Editing a minibinder against a bacterial 4Fe-4S dicluster protein

A phenylalanine was the only aromatic residue at the binding site of this target, a bacterial 4Fe-4S dicluster domain-containing protein. It shared the surface with aliphatic side chains, a lysine, an aspartate and several polar groups. The starting binder, a helical minibinder of 82 residues, faced this site with its third and fourth helices. All structures and binding outcomes described here were predicted by computation, and none was measured.

Target sequence: MTSRVLVADIKKCTGCKQCELACSIKQTGVINPSKSCIQIIDWNHKGIFLPVFCQQCEDAPCMMACPKEAIYRDTKLERMAIDYDLCVACRMCVSACPFGAMEFDQVRAKILKCDLCGGSPQCVNFCDYGALSYLDSSVFQYQRSSATALMLKRAADKKFGRTFKTGIK

Starting binder sequence: NIFPKRFEKEFEDIKKEYPEYYEKLKDIIEEPESVDQIDKMAKVLLDLYQYIKRTSPGNKSFLKKLKKFFKEMMQEALELRQ

Here is the predicted structure of the unmutated complex.
């Protein structure tokens, strides 16, 4: 059984944010970019757009931070999911995510976390530039590593207040 | 109400090929015009898009029309929300 993963090619992202709109309606029923599980970041306002989304971590910080053990790995789709019957919306997982890829929906009082749309990611369906893909895990490693490296660089820059030298690509 | 007249062809296409989804849209169209109405319609269109991608991915021309229709709905909602 082949697992698929969501990957980004930042060189192709135009910042159009169609993925945010599709995600918000899928996840919350409203067209509102602030209620999207994927966020397109204009890196240092230079017109370089970074898609930020849940990495579906195996040993997830969000799962380890959940006091109700509501976050679990769904091995059928290789995703981290929330059991909303157990979740009490404490937001510990939002703070624990190193990617900032989780959100709280104040209107529904629910944690927003990417669930891959049950295997058919709408963000991919509505990305006209090919910047987002849902690929076999054997193909994605380069693109995922690049996104991870940029996320690490951003965290280091924020922590040290300037450009952090890294060999991560 | 602009949706029945403006998008008449799109609604008829859905009615013919995916009548269960059209029945959901029909009820929503009759609601008072609002941002909430548009959100509900967009949700049905998105669910239909996902359904076709899963069950009939070779129906590319319908998927293309449906994506265009969905994007116009999203634009309308953003303009109303400001």
């Amino acid at each position: 059984m082949t697992s698929r993963v969501l990957v980004a090619d930042i060189k192709k992202c135009t910042g159009c944010k169609q993925c945010e709109l599709a995600c918000s309606i899928k996840q919350t029923g409203v067209i509102n970019p602030s209620k999207s599980c994927i966020q397109i970041i204009d890196w240092n306002h230079k017109g370089i757009f970074l898609p930020v989304f849940c990495q579906q971590c195996e040993d997830a910080p969000c799962m380890m931070a959940c006091p109700k053990e509501a976050i679990y790995r769904d091995t059928k789709l290789e995703r981290m999911a929330i059991d909303y019957d157990l979740c009490v919306a404490c937001r510990m997982c939002v703070s624990a995510c190193p990617f900032g890829a989780m959100e709280f929906d104040q209107v529904r009082a629910k944690i927003l976390k990417c669930d891959l749309c049950g295997g058919s990611p709408q963000c991919v369906n509505f990305c006209d530039y090919g910047a987002l893909s849902y690929l076999d895990s054997s193909v994605f490693q380069y693109q995922r590593s690049s996104a991870t490296a940029l996320m690490l660089k951003r965290a280091a820059d924020k922590k040290f207040g300037r450009t952090f030298k890294t060999g991560i690509k | 109400n602009i949706f029945p007249k403006r998008f008449e062809k799109e609604f008829e296409d859905i009615k013919k090929e995916y009548p269960e989804y059209y029945e959901k849209l029909k009820d929503i169209i009759e609601e008072p015009e609002s941002v909430d109405q548009i959100d509900k319609m967009a949700k049905v269109l998105l669910d239909l898009y996902q359904y076709i991608k899963r069950t009939s991915p070779g129906n590319k021309s319908f998927l293309k029309k449906l994506k265009k229709f969905f994007k116009e709905m999203m634009q309308e909602a953003l303009e109303l929300r400001q």

In the starting model, binder residues L46, Y49, K67 and F70 surrounded that phenylalanine, target F126. Binder A42, M74, A77 and L78 gathered around target I31. Each trial made edits to the running best and was compared with it, and every edit below refers to a binder position.

Trial 1, E30D/Q50D, ranked better than the starting design. On helix 3, binder Q50 had formed hydrogen bonds to target K26 and to the backbone of C117 and S120. The shorter aspartate bonded to target S120 and Q122, while binder K53 gained a hydrogen bond to target N125. A compact hydrogen bond acceptor may have suited this polar patch. Position 30, on helix 2, made no lasting target contact, although its contribution could not be separated. Both edits were carried forward.

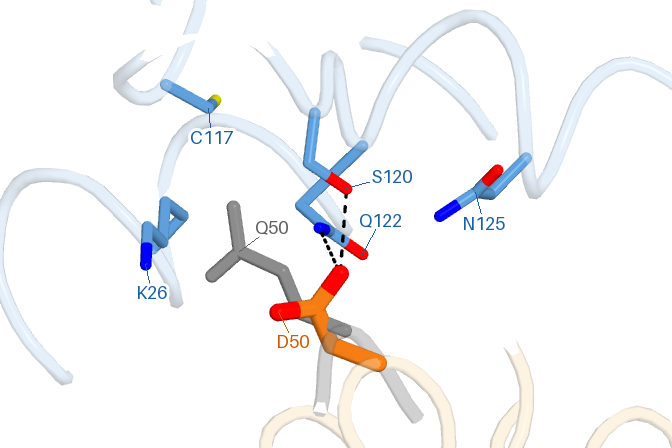
Q50D beside target K26, C117, S120, Q122 and N125, with the old side chain in gray, the new one in orange and target residues in blue. In every panel, a dashed line is a polar contact in that particular model; a bond that most other predictions lack is treated as absent in the text.

In trial 2, K67Q/M73Q, computed binding went down. Glutamine at position 67 on helix 4 kept the lysine's contact with target F126 and its hydrogen bond to the N125 backbone, but could not form its salt bridge to D128. Binder residue 73 only grazed target I31 in either form, and binder M74 lost contact with target I25. The missing charge pair and the lost packing were both possible causes. Neither edit was kept.

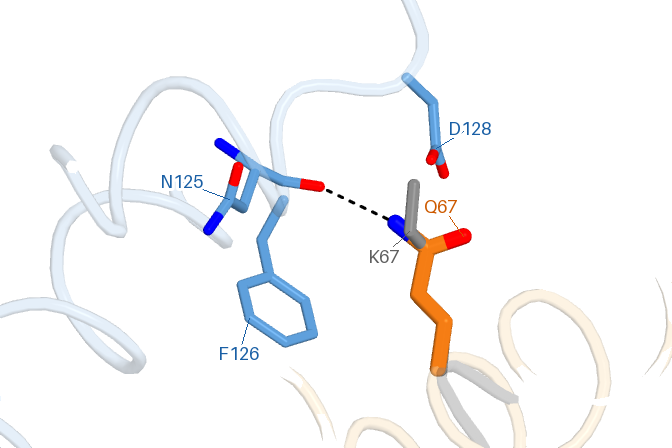
K67Q with target N125, F126 and D128.

Trial 3 introduced L46I/F69L/A77G, and predicted affinity increased. On helix 3, isoleucine 46 retained the leucine's contacts with target Q122 and F126 but touched A22 in place of I25 and K26. Its neighbor, binder D47, gained a salt bridge to target K26. On helix 4, position 69 stayed off the interface, while G77 and M74 gave up packing against target I31. The branched isoleucine and the new charge pair may have outweighed those losses, but no edit was tested alone. All three entered the running best.

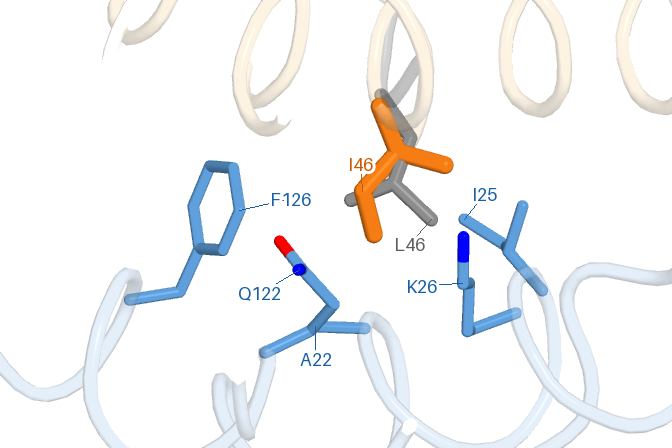
L46I with target A22, I25, K26, Q122 and F126.

With K64R/F70L in trial 4, the modelled interaction got stronger. Both positions lay on helix 4, where residue 64 had no stable target partner. Binder F70 had reached target A22, I25 and F126, whereas the smaller leucine met only F126. Elsewhere, binder I46 regained target K26, binder D50 formed a salt bridge to that lysine, and binder K71 settled against target F126. In exchange, D50 let go of target Q122, and binder L78 of target L21. Removing bulk perhaps let the helices seat more favorably. Both edits were retained.

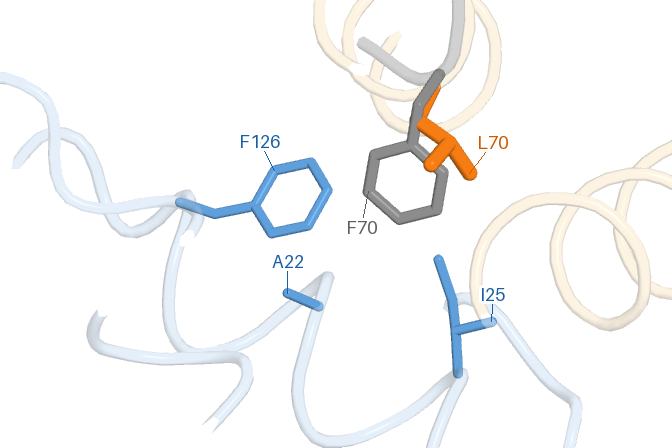
F70L with target A22, I25 and F126.

Trial 5, E10Q/I52V/S56A, was predicted to be tolerated, with no clear gain. These positions lay on helix 1, helix 3 and a loop, respectively, and none engaged the target before or after. Binder L78 recovered its contact with target L21 without evident benefit. The running best stayed as it was.

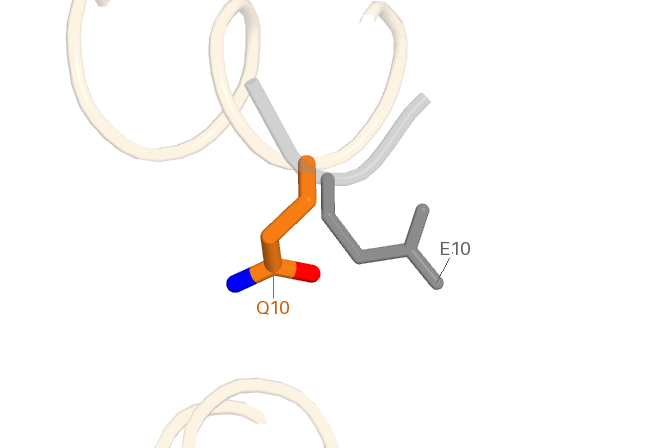
E10Q, with no target residue near enough to be shown.

Trial 6 made the edits I14V/E79K, and computed binding stayed about level. Neither the trimmed side chain on helix 1 nor the reversed charge on helix 4 made persistent contact with the target. A hydrogen bond appeared between binder R54 and the backbone of target G118, but the edits were not adopted.

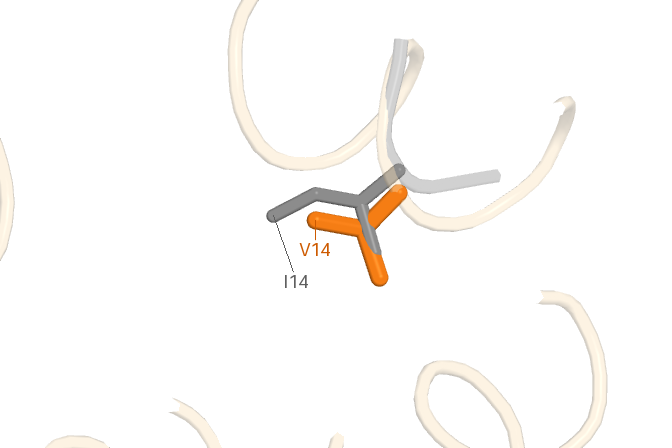
I14V, with no target residue within drawing range.

Trial 7, D39V/I46H/R81F, ranked far worse. In the running best, binder D39 on helix 3 and R81 on helix 4 each formed a hydrogen bond to the backbone of target I31, and binder I46 lay among target A22, I25, K26, Q122 and F126. The edited binder could not be placed reliably on the target, so there were no new contacts to interpret. Valine and phenylalanine side chains cannot make those hydrogen bonds, and histidine is more polar than isoleucine, so any of the three could have contributed. All were discarded.

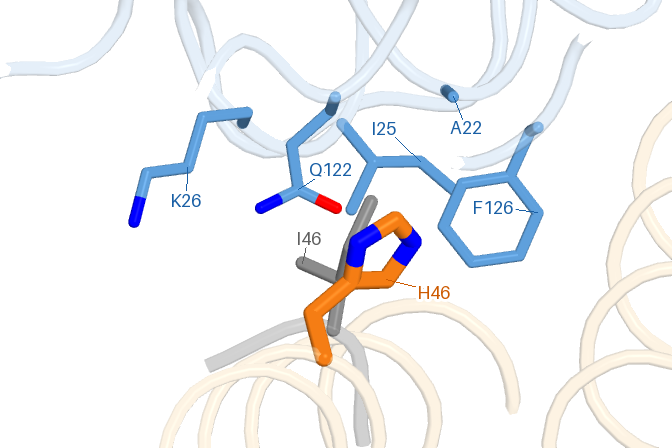
I46H with target A22, I25, K26, Q122 and F126.

In trial 8, D39M/L78I, predicted affinity decreased. Methionine 39 lay against target V30 and I31 but lacked the aspartate's hydrogen bond to the I31 backbone. On helix 4, isoleucine 78 added target L21 and I31 to the leucine's contact with P33. Meanwhile, binder R81 lost its own bond to the I31 backbone, and binder A42 lost its packing on that residue. Extra nonpolar contact seemed a poor substitute for satisfying the polar backbone of this target loop, and the pair was dropped.

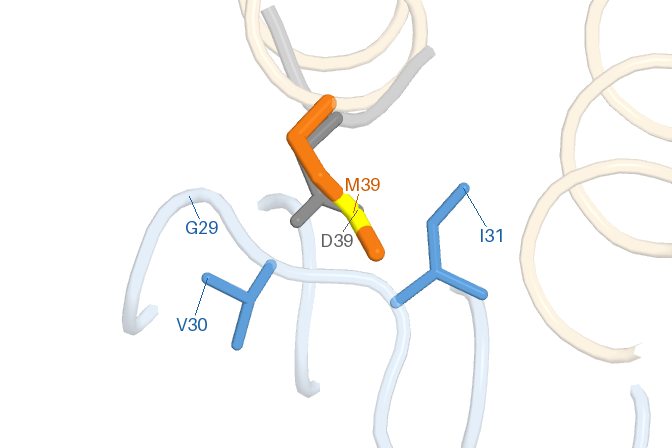
D39M with target G29, V30 and I31.

The edits of trial 9, K43H/I46D/K53H, were predicted to be damaging. All lay on helix 3. Aspartate 46 formed a hydrogen bond to target Q122 but gave up the isoleucine's contacts with A22 and F126. Histidine 43 kept target G29 and lost I25, while histidine 53 bonded to target S120, which the lysine had only brushed. Binder D47, Y49 and D50 also lost their respective interactions with target K26, F126 and S120. A charge in the largely nonpolar space around position 46 was a plausible cause, though not an isolated one. The edits were set aside.

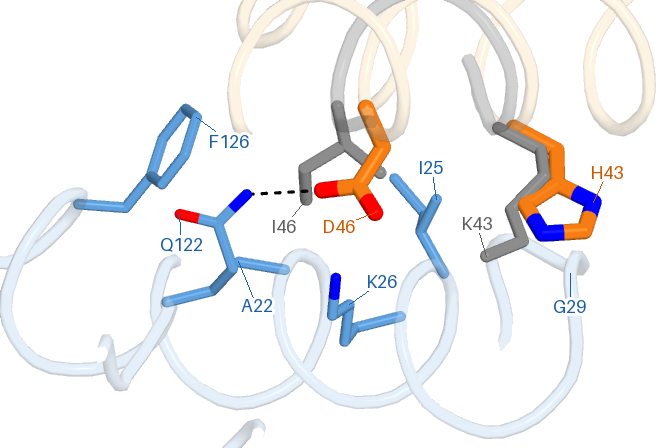
I46D and K43H with target A22, I25, K26, G29, Q122 and F126.

Trial 10, F3Y/S61K, ranked about the same as the running best. The added hydroxyl on helix 1 and the added charge on helix 4 found no regular partner on the target, just as the original residues had found none. Binder L78 again picked up target L21. Neither edit was carried forward.

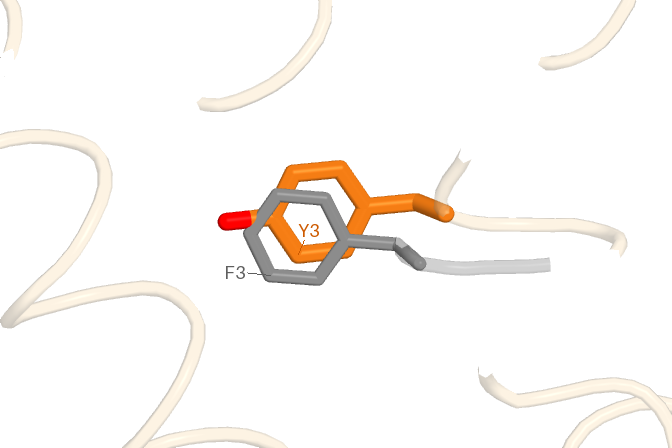
F3Y, with no target residue close enough to appear.

After K71I/M73L/R81V in trial 11, predicted affinity was essentially unchanged. On helix 4, isoleucine 71 kept contact with target F126 and traded the lysine's salt bridge to D128 for packing against Q18. Residue 73 still only skimmed target I31. Valine 81 lost the arginine's contacts with target I31 and N32, while binder L78 gained target L21. Either the lost polar interactions mattered little or the new packing offset them. The running best was left in place.

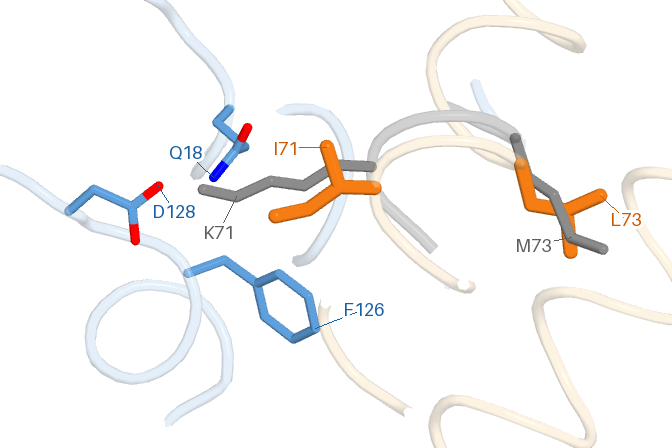
K71I and M73L with target Q18, F126 and D128.

Trial 12 tested K53S/K71Y, and the modelled interaction remained about as strong. Serine 53, like the lysine, scarcely reached target S120 and N125. Tyrosine 71 lay against target Q18, F126 and D128, replacing the salt bridge with hydrogen bonds to D128 and the F126 backbone. Binder K43 also gained contact with target K26, and binder D50 with target Q122. The richer contacts did not explain the flat result, and the edits were not kept.

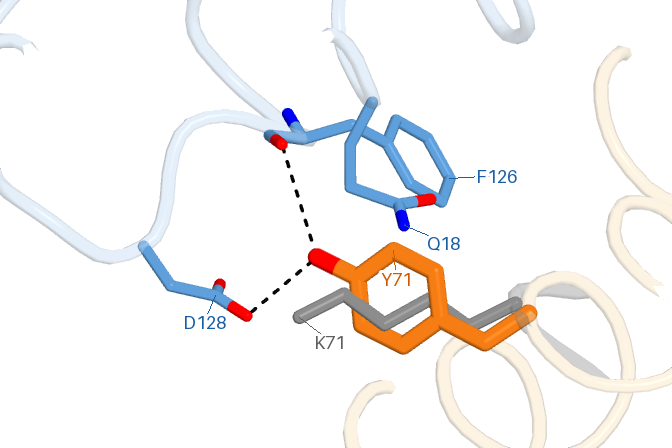
K71Y with target Q18, F126 and D128.

Trial 13, L70I/R81M, was predicted to be tolerated but brought no advantage. Isoleucine 70 met target F126 as leucine had. Methionine 81 rested on target N32 and P33 without the arginine's hydrogen bond to the I31 backbone. Among several shifts on helix 3, binder D50 exchanged its salt bridge with target K26 for a hydrogen bond to Q122. The two arrangements appeared roughly equivalent, and the running best was unchanged.

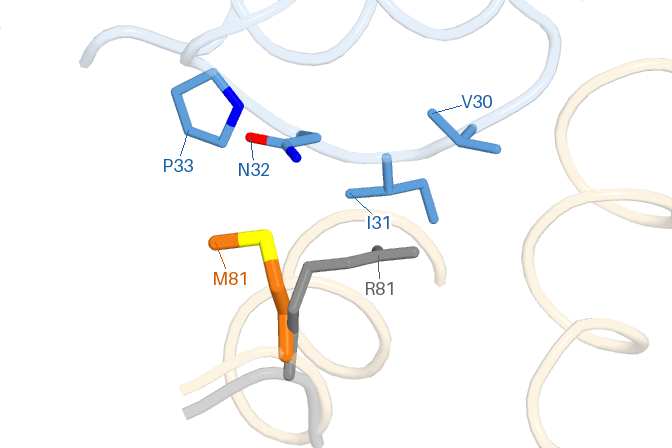
R81M with target V30, I31, N32 and P33.

With Y49N/M74N in trial 14, computed binding went down sharply. Binder Y49 on helix 3 had covered target N125 and F126, but asparagine made only glancing contact with Q122 and N125. Binder M74 on helix 4 had spanned target L21, A22, I25 and F126, of which asparagine kept only L21. Binder I46 also lost target K26 and F126, and new contacts from binder K53 and K71 did not compensate. Together, the small polar replacements probably left the hydrophobic center of the site poorly covered. Both were rejected.

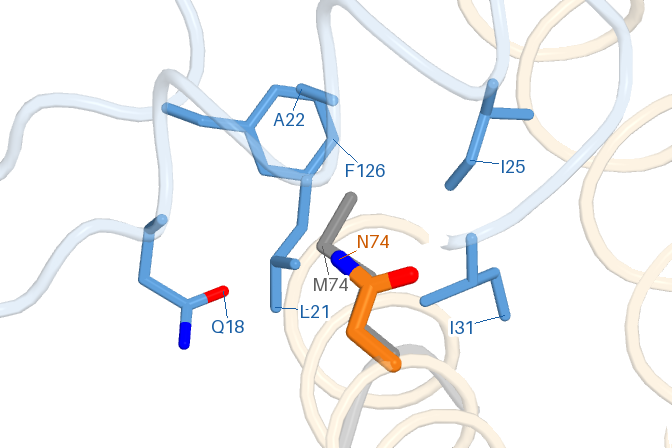
M74N with target Q18, L21, A22, I25, I31 and F126.

Trial 15, Y49L/K53D, left predicted affinity about where it was. Leucine 49 lost target N125 but, unlike asparagine, held on to F126, suggesting that nonpolar contact mattered more here than an aromatic ring. Aspartate 53 remained marginal, near target S120. Binder R54 gained a bond to the target G118 backbone, and binder K67 lost its salt bridge to target D128, so that bridge was apparently dispensable in this setting. The edits were not adopted.

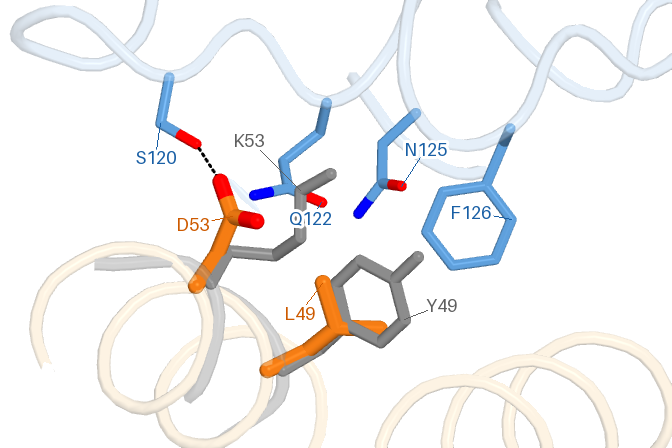
Y49L and K53D with target S120, Q122, N125 and F126.

In trial 16, K43S/D50S/M74Y, the modelled interaction got weaker. Serine 43 hardly reached target I25 and G29, against which the lysine had rested. Serine 50 bonded to target Q122 in place of the aspartate's interactions with K26 and S120. Tyrosine 74 kept the methionine's partners and added target I31, but binder A42 lost I31 and binder R81 lost target N32. The serines may have supplied too little contact, or the ring may have displaced its neighbors. None of the edits was kept.

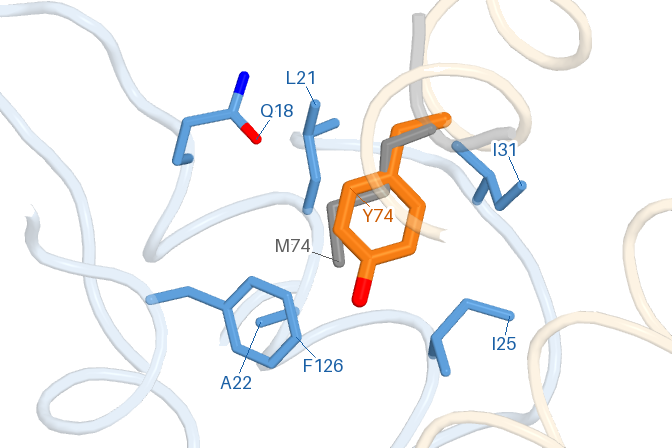
M74Y with target Q18, L21, A22, I25, I31 and F126.

The best design overall came from trial 4. It carried E30D/L46I/Q50D/K64R/F69L/F70L/A77G, ranked far better than the start and had a confidently predicted interface.

Final binder sequence: NIFPKRFEKEFEDIKKEYPEYYEKLKDIIDEPESVDQIDKMAKVLIDLYDYIKRTSPGNKSFLRKLKKLLKEMMQEGLELRQ

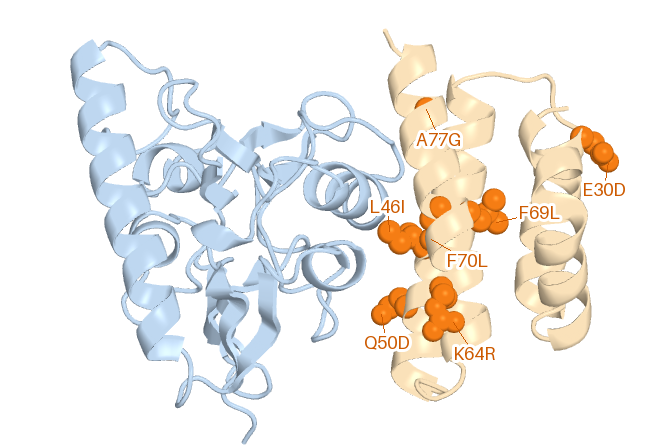
The whole final complex, with the target in pale blue, the binder in pale orange and side chains that differ from the start as orange spheres.

The predictions favored a binder that covered target F126 and the neighboring L21, A22 and I25 with hydrophobic side chains. On the binder, this meant isoleucine at 46, tyrosine or leucine at 49, leucine or isoleucine at 70, and methionine at 74. Around that center, they favored aspartates at 47 and 50 facing target K26 and S120, a hydrogen bond acceptor at 39 for the target I31 backbone, and lysine at 67 beside target N125 and F126. Binder positions 53, 71 and 81 accepted varied side chains, and trials confined to positions off the interface brought no predicted gain. Because the edits came in groups, these preferences remained inferences. The changes to avoid, as modelled, were polar or charged residues at 46, small polar residues at 49 and 74 together, and nonpolar replacements for the aspartate at 39.